Biochemist: The target is the mitochondrial ATP synthase F(1) complex subunit delta from Dictyostelium discoideum: SDLLTFSLLSPHQTIYKDKKAQLVTLPGAKGIFGVAKNHVPRIAELKPGVIQINHENGDLEKFFISGGFAFVNPDASCYINTIEAVPIDQLDAEEVKNGLARYTQLYNDAQEENAKAVALIGLETYQQMAFACGVSA

The starting nanobody, numbered sequentially, is: EVQLVESGGGLVQPGGSLRLSCAASGRTDYIFVMGWFRQAPGQEREFVALINLNLDIPDYSDSAKGRFTISRDNAKNTVYLQMNSLKPEDTGVYFCAALSKGLRPKMYWGQGTQVTVSS

Backbone model:
């Protein structure tokens, strides 16, 4: 077939395993990129952002991910390992807004370099989550 | 902060078997996935098999399904790749890999072990 096979996995669950899709669009560290059946082999680091799945039947589905890795093999398969993956329509805008405020405060209050770096990672993640669900600070 | 050491590679005839081992040391409590990638000369590394260390669930590439089995020894932070029915196209350097969890995931690689399948 002219479809790719993809899997979407996290530490706590298998969301999709060996599912057919027309296209999967990923938030790569070097920019957003799409994977279709004939994509070249690639190991890609993913930043916090949105995965878009164009399913076999044409339906669009979006997940927010907190980062991870994607492995694209020559056999038209794509294996996505994420830390978190949440369907966009299940993001709670109020919880996202509260998290953004919390990490902003943690970042601003951090006195020690390691604590500030950890807070910045959380802040960047919530900023991308807020962007994905249309929330602003 | 995580070190991965592979062993078990070698020369084997088509149809033969090999068992690869990968021992993880260092800060292994953050690792949630371990597994194997391979690279033929002039090619990119490609996914072969991974195992989720929290759920104990393996995942295989299409080329590995039915022929390769990934397993682990919980007590020794070691994963194994049993490779059966080997074909010349399986030839390459096999790298152990580990994925860490946290807000910024990281991927660790071993040095690689050569597998050569030829008559």

Structural biologist: All structures and mutation effects here come from computational predictions, not measurements.

Biochemist: Say we engineer aspartate 59 to glycine into the binder's CDR2. Gain, loss, or no real change in binding?

Structural biologist: Asp59 sits near a like charge, target Asp18. The prediction is a large loss. No reliable pose emerges, so I can only infer that the side chain offers something that outweighs the repulsion.

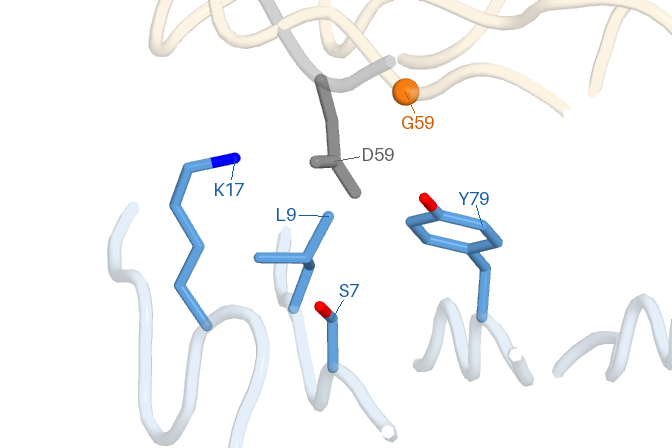
Aspartate 59 to glycine, with the old side chain gray, the new orange, and target Ser7, Leu9, Lys17 and Tyr79 blue. These views use one predicted model apiece and draw its polar contacts as dashes; the discussion ignores those that don't recur across predictions.

Biochemist: Does phenylalanine 32 to valine, in CDR1, favour or disfavour binding?

Structural biologist: Phe32 rests against target Pro11 and Ile83. The mutation strongly disfavours predicted binding. The binder has no convincing placement, perhaps because valine cannot span that hydrophobic patch.

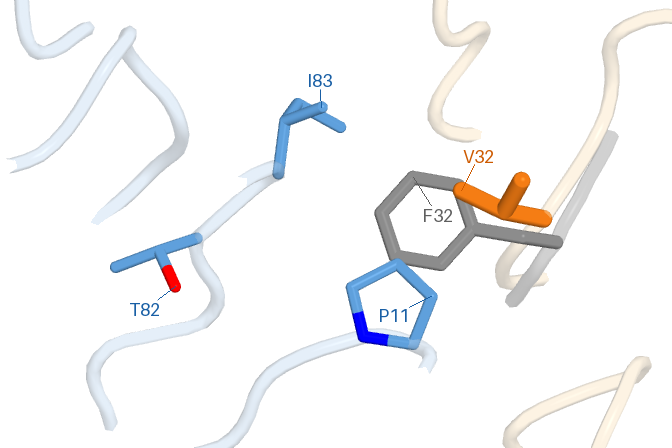
Phenylalanine 32 to valine, with target Pro11, Thr82 and Ile83.

Biochemist: What's the binding outcome of aspartate 59 to tryptophan, beside target Asp18?

Structural biologist: A large predicted reduction, with no trustworthy pose. Since both tiny and bulky replacements fail, the acid itself may matter.

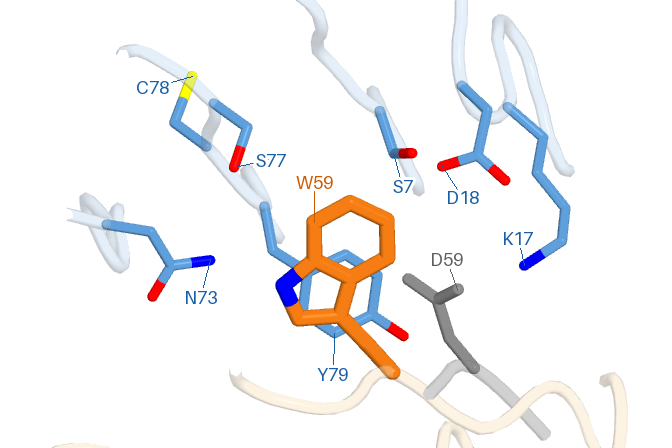
Aspartate 59 to tryptophan, with target residues including Lys17, Asp18 and Tyr79.

Biochemist: Is the binder improved by phenylalanine 32 to leucine, at the contact with target Pro11 and Ile83?

Structural biologist: It appears not; predicted binding worsens. The binder docks differently, with its Leu32 against target Glu124. Hydrophobicity alone seems insufficient to replace the ring.

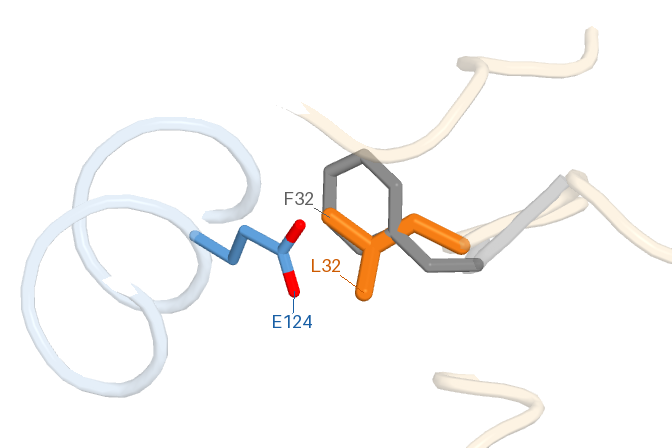
Phenylalanine 32 to leucine near target Glu124, with the old binder laid onto the new pose.

Biochemist: Does asparagine 54 to leucine, in CDR2, strengthen binding?

Structural biologist: Asn54 only grazes target Pro11. No, modelled binding gets much weaker. Without a dependable pose, the contacts cannot explain why.

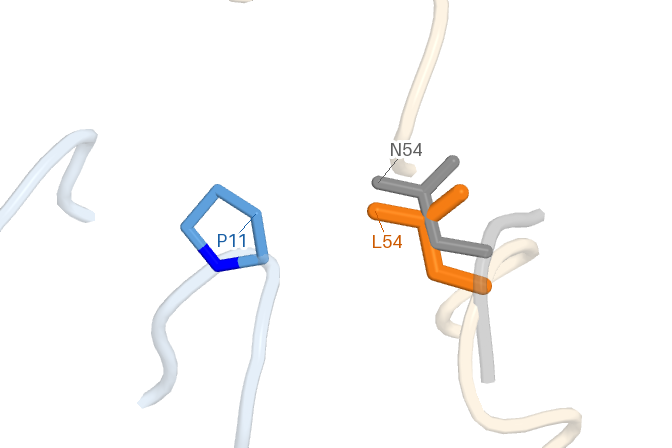
Asparagine 54 to leucine, with target Pro11.

Biochemist: Say we mutate glycine 102 to alanine in CDR3. Gain, loss, or no real change?

Structural biologist: Gly102 makes no lasting target contact. A predicted gain, so this becomes the parent sequence. Alanine makes none either, though binder Asp59 now meets target Tyr79. The methyl group may restrain the loop.

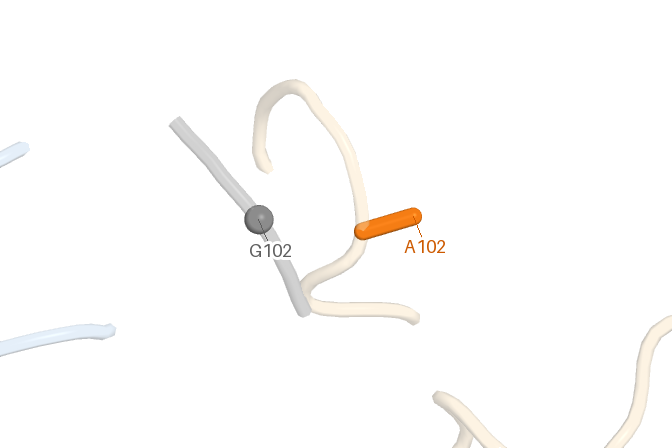
Glycine 102 to alanine, with no target residue close enough to draw.

Biochemist: Comment on whether lysine 106 to tyrosine, in CDR3, favours or disfavours binding.

Structural biologist: Lys106 just brushes target Phe69. The mutation disfavours computed binding. Tyrosine remains peripheral, while binder Leu99 loses target Phe71 and Asn81, suggesting a disturbed loop.

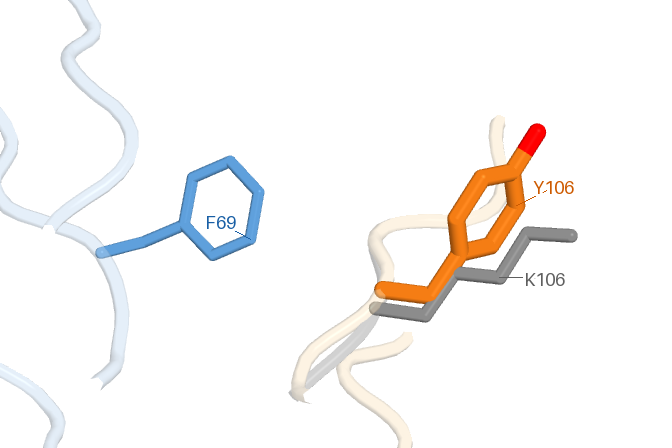
Lysine 106 to tyrosine, with target Phe69.

Biochemist: What's the outcome of phenylalanine 32 to tryptophan together with aspartate 59 to glutamate?

Structural biologist: Phe32 touches target Pro11 and Ile83; Asp59 lies against target Tyr79, near Asp18. A predicted improvement, and both enter the parent sequence. Trp32 keeps the old ring's partners and adds target Leu9, Ser10 and Asn81. Glu59, still near Asp18, reaches target Leu9 and forms a salt bridge with Lys17. Elsewhere, binder Asn54 loses its hydrogen bond to the backbone of target Pro11. The broader ring, the longer acid or both could be responsible.

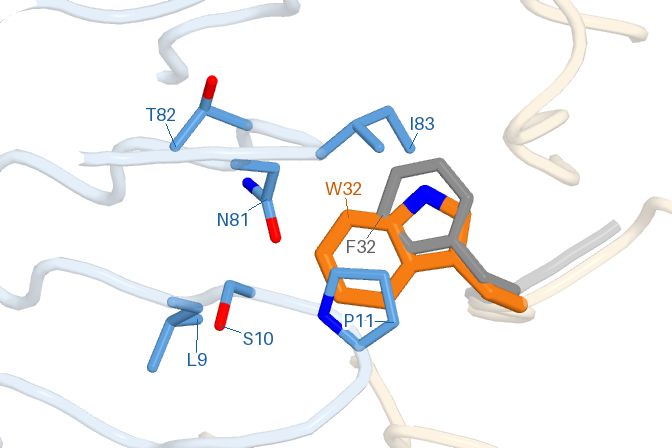
Phenylalanine 32 to tryptophan, with target residues including Leu9, Pro11, Asn81 and Ile83.

Biochemist: Does leucine 99 to phenylalanine, in CDR3, strengthen binding?

Structural biologist: Leu99 nestles against target Phe69, Phe71 and Asn81. No, predicted binding gets weaker. The ring keeps both aromatic partners but loses Asn81, and binder Trp32 and Leu50 shed contacts too. It probably crowds its neighbours.

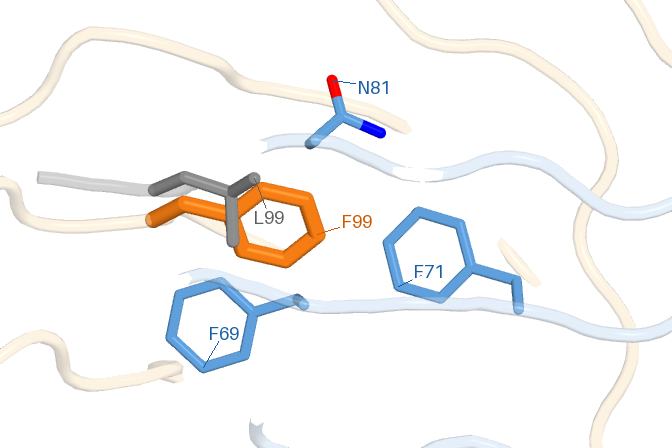
Leucine 99 to phenylalanine, with target Phe69, Phe71 and Asn81.

Biochemist: Say we engineer valine 33 to proline into CDR1. Gain, loss, or no real change?

Structural biologist: Val33 scarcely reaches target Asn81. No real change is predicted, so the parent sequence stays. Proline's contact is equally marginal, which may explain the tolerance.

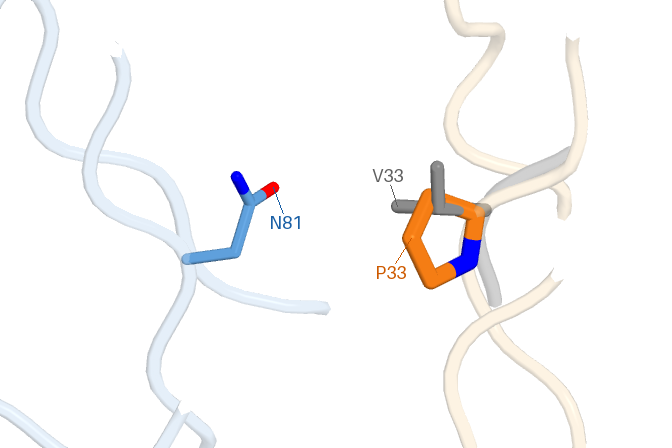
Valine 33 to proline, with target Asn81.

Biochemist: Does glutamate 59 to tryptophan favour or disfavour binding?

Structural biologist: Glu59 touches target Leu9 and pairs with Lys17. The mutation disfavours modelled binding. Tryptophan lies against target Leu9 and Tyr79, but that packing apparently cannot replace the salt bridge.

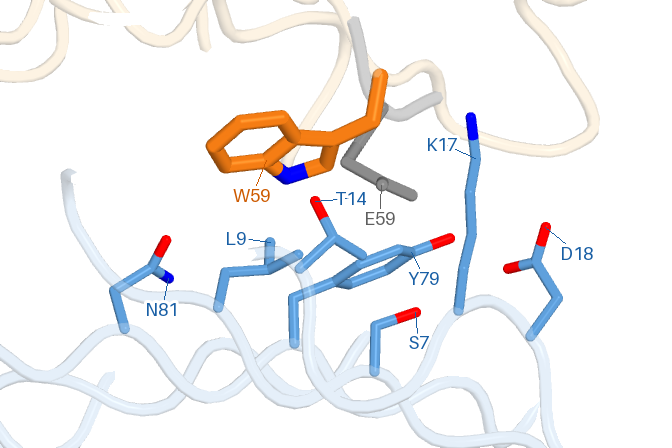
Glutamate 59 to tryptophan, with target residues including Leu9, Lys17 and Tyr79.

Biochemist: What's the binding outcome of tryptophan 32 to valine?

Structural biologist: Trp32 spans target Leu9, Ser10, Pro11, Asn81 and Ile83. A predicted reduction. Valine retains only Pro11, supporting the idea that a broad ring bridges these two stretches of the target.

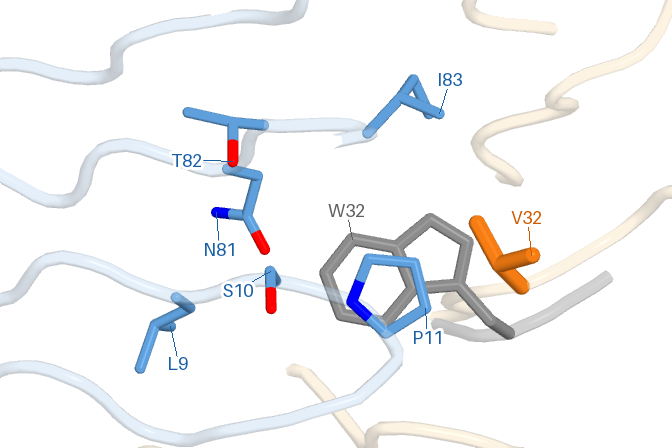
Tryptophan 32 to valine, with target residues including Leu9, Pro11, Asn81 and Ile83.

Biochemist: Is the binder improved by valine 33 to isoleucine, at the glancing contact with target Asn81?

Structural biologist: It appears not; predicted binding hardly changes, and valine stays. Isoleucine settles against Asn81, but binder Leu99 loses target Phe71 and binder Leu103 loses target Val118, possibly cancelling any benefit.

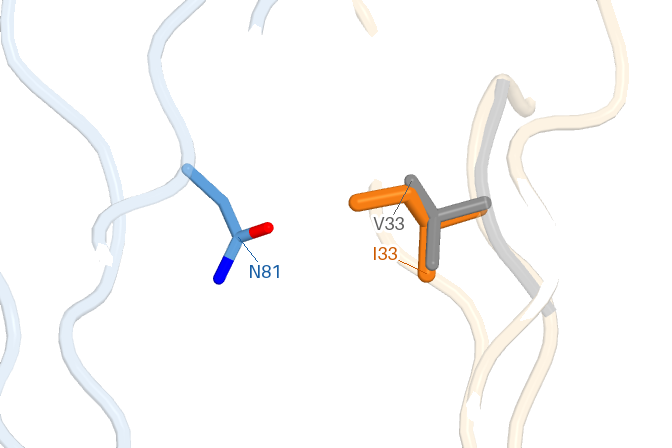
Valine 33 to isoleucine, with target Asn81.

Biochemist: Does methionine 107 to leucine, in CDR3, strengthen binding?

Structural biologist: Met107 covers target Phe69 and Phe71. No, computed binding stays about the same, and methionine remains. Leucine touches both rings too, so either hydrophobic side chain seems adequate.

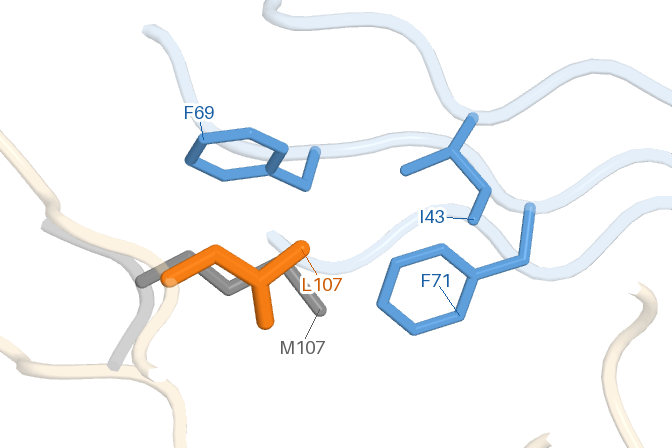
Methionine 107 to leucine, with target Ile43, Phe69 and Phe71.

Biochemist: Say we mutate proline 105 to methionine in CDR3. Gain, loss, or no real change?

Structural biologist: Pro105 sits on target Gly68. A predicted gain, carried into the parent sequence. Methionine keeps Gly68 and adds target Phe69, Thr82 and Ile83, while binder Glu44 and Glu46 pick up target Pro41. The long, flexible side chain probably fills space that proline leaves open.

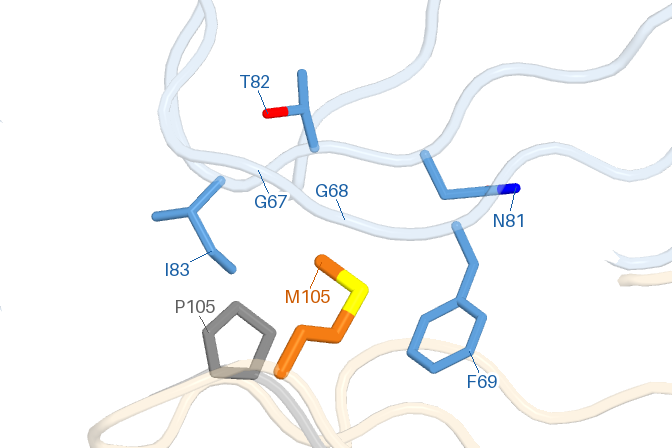
Proline 105 to methionine, with target residues including Gly68, Phe69, Thr82 and Ile83.

Biochemist: Comment on whether leucine 55 to alanine, in CDR2, favours or disfavours binding.

Structural biologist: Leu55 leans on target Pro11, His12 and Gln13. The mutation disfavours predicted binding. Alanine holds no stable contact, presumably being too short to reach.

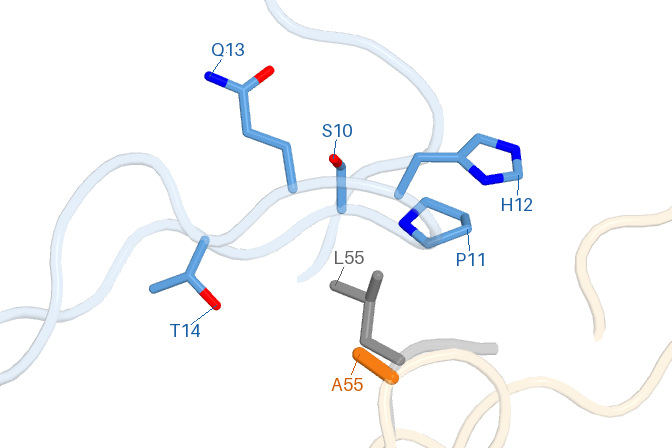
Leucine 55 to alanine, with target residues including Pro11, His12 and Gln13.

Biochemist: What's the outcome of leucine 50 to isoleucine, in CDR2, together with leucine 99 to isoleucine?

Structural biologist: Leu50 contacts target Leu9 and Phe71; Leu99 contacts target Phe69, Phe71 and Asn81. A reduction in modelled binding. Ile50 loses Leu9, and Ile99 loses Phe71. Branching nearer the backbone may fit these strands less well, but neither mutation can be blamed individually.

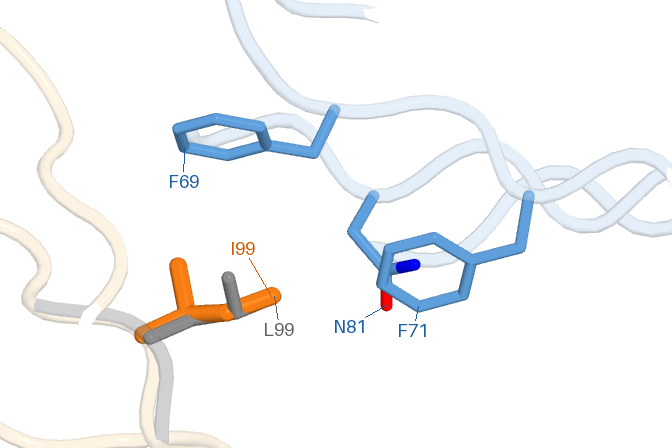
Leucine 99 to isoleucine, with target Phe69, Phe71 and Asn81.

Biochemist: Which design comes out best?

Structural biologist: The one combining glycine 102 to alanine, phenylalanine 32 to tryptophan, aspartate 59 to glutamate and proline 105 to methionine. Its interface is confidently modelled, and its predicted binding is far better than the starting design's.

Its sequence is: EVQLVESGGGLVQPGGSLRLSCAASGRTDYIWVMGWFRQAPGQEREFVALINLNLDIPEYSDSAKGRFTISRDNAKNTVYLQMNSLKPEDTGVYFCAALSKALRMKMYWGQGTQVTVSS

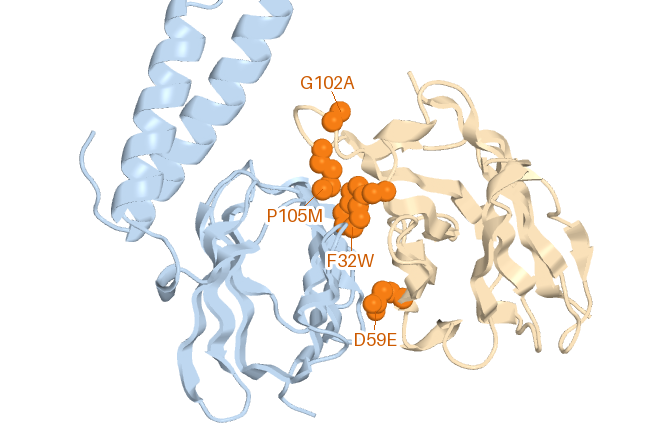
The final complex, with the target pale blue, the binder pale orange and the mutated side chains as orange spheres.

Biochemist: What does this target want from a binder?

Structural biologist: The predictions favour hydrophobic cover over the target's strands, around Leu9, Phe69, Phe71 and Ile83. On the binder, that means a large aromatic at 32, leucines at 50 and 99, methionine at 105, and methionine or leucine at 107. Framework Phe37, Phe47 and Trp109 also pack against the strands, though no mutation tests them.

Around that core, they favour an acid at binder position 59 that reaches target Lys17, leucine at 55, asparagine at 54 and alanine at 102, while 33 tolerates some variation. They argue against shrinking 32 or 55, removing the acid at 59, putting leucine at 54, placing the tested aromatics at 99 or 106, or switching both 50 and 99 to isoleucine.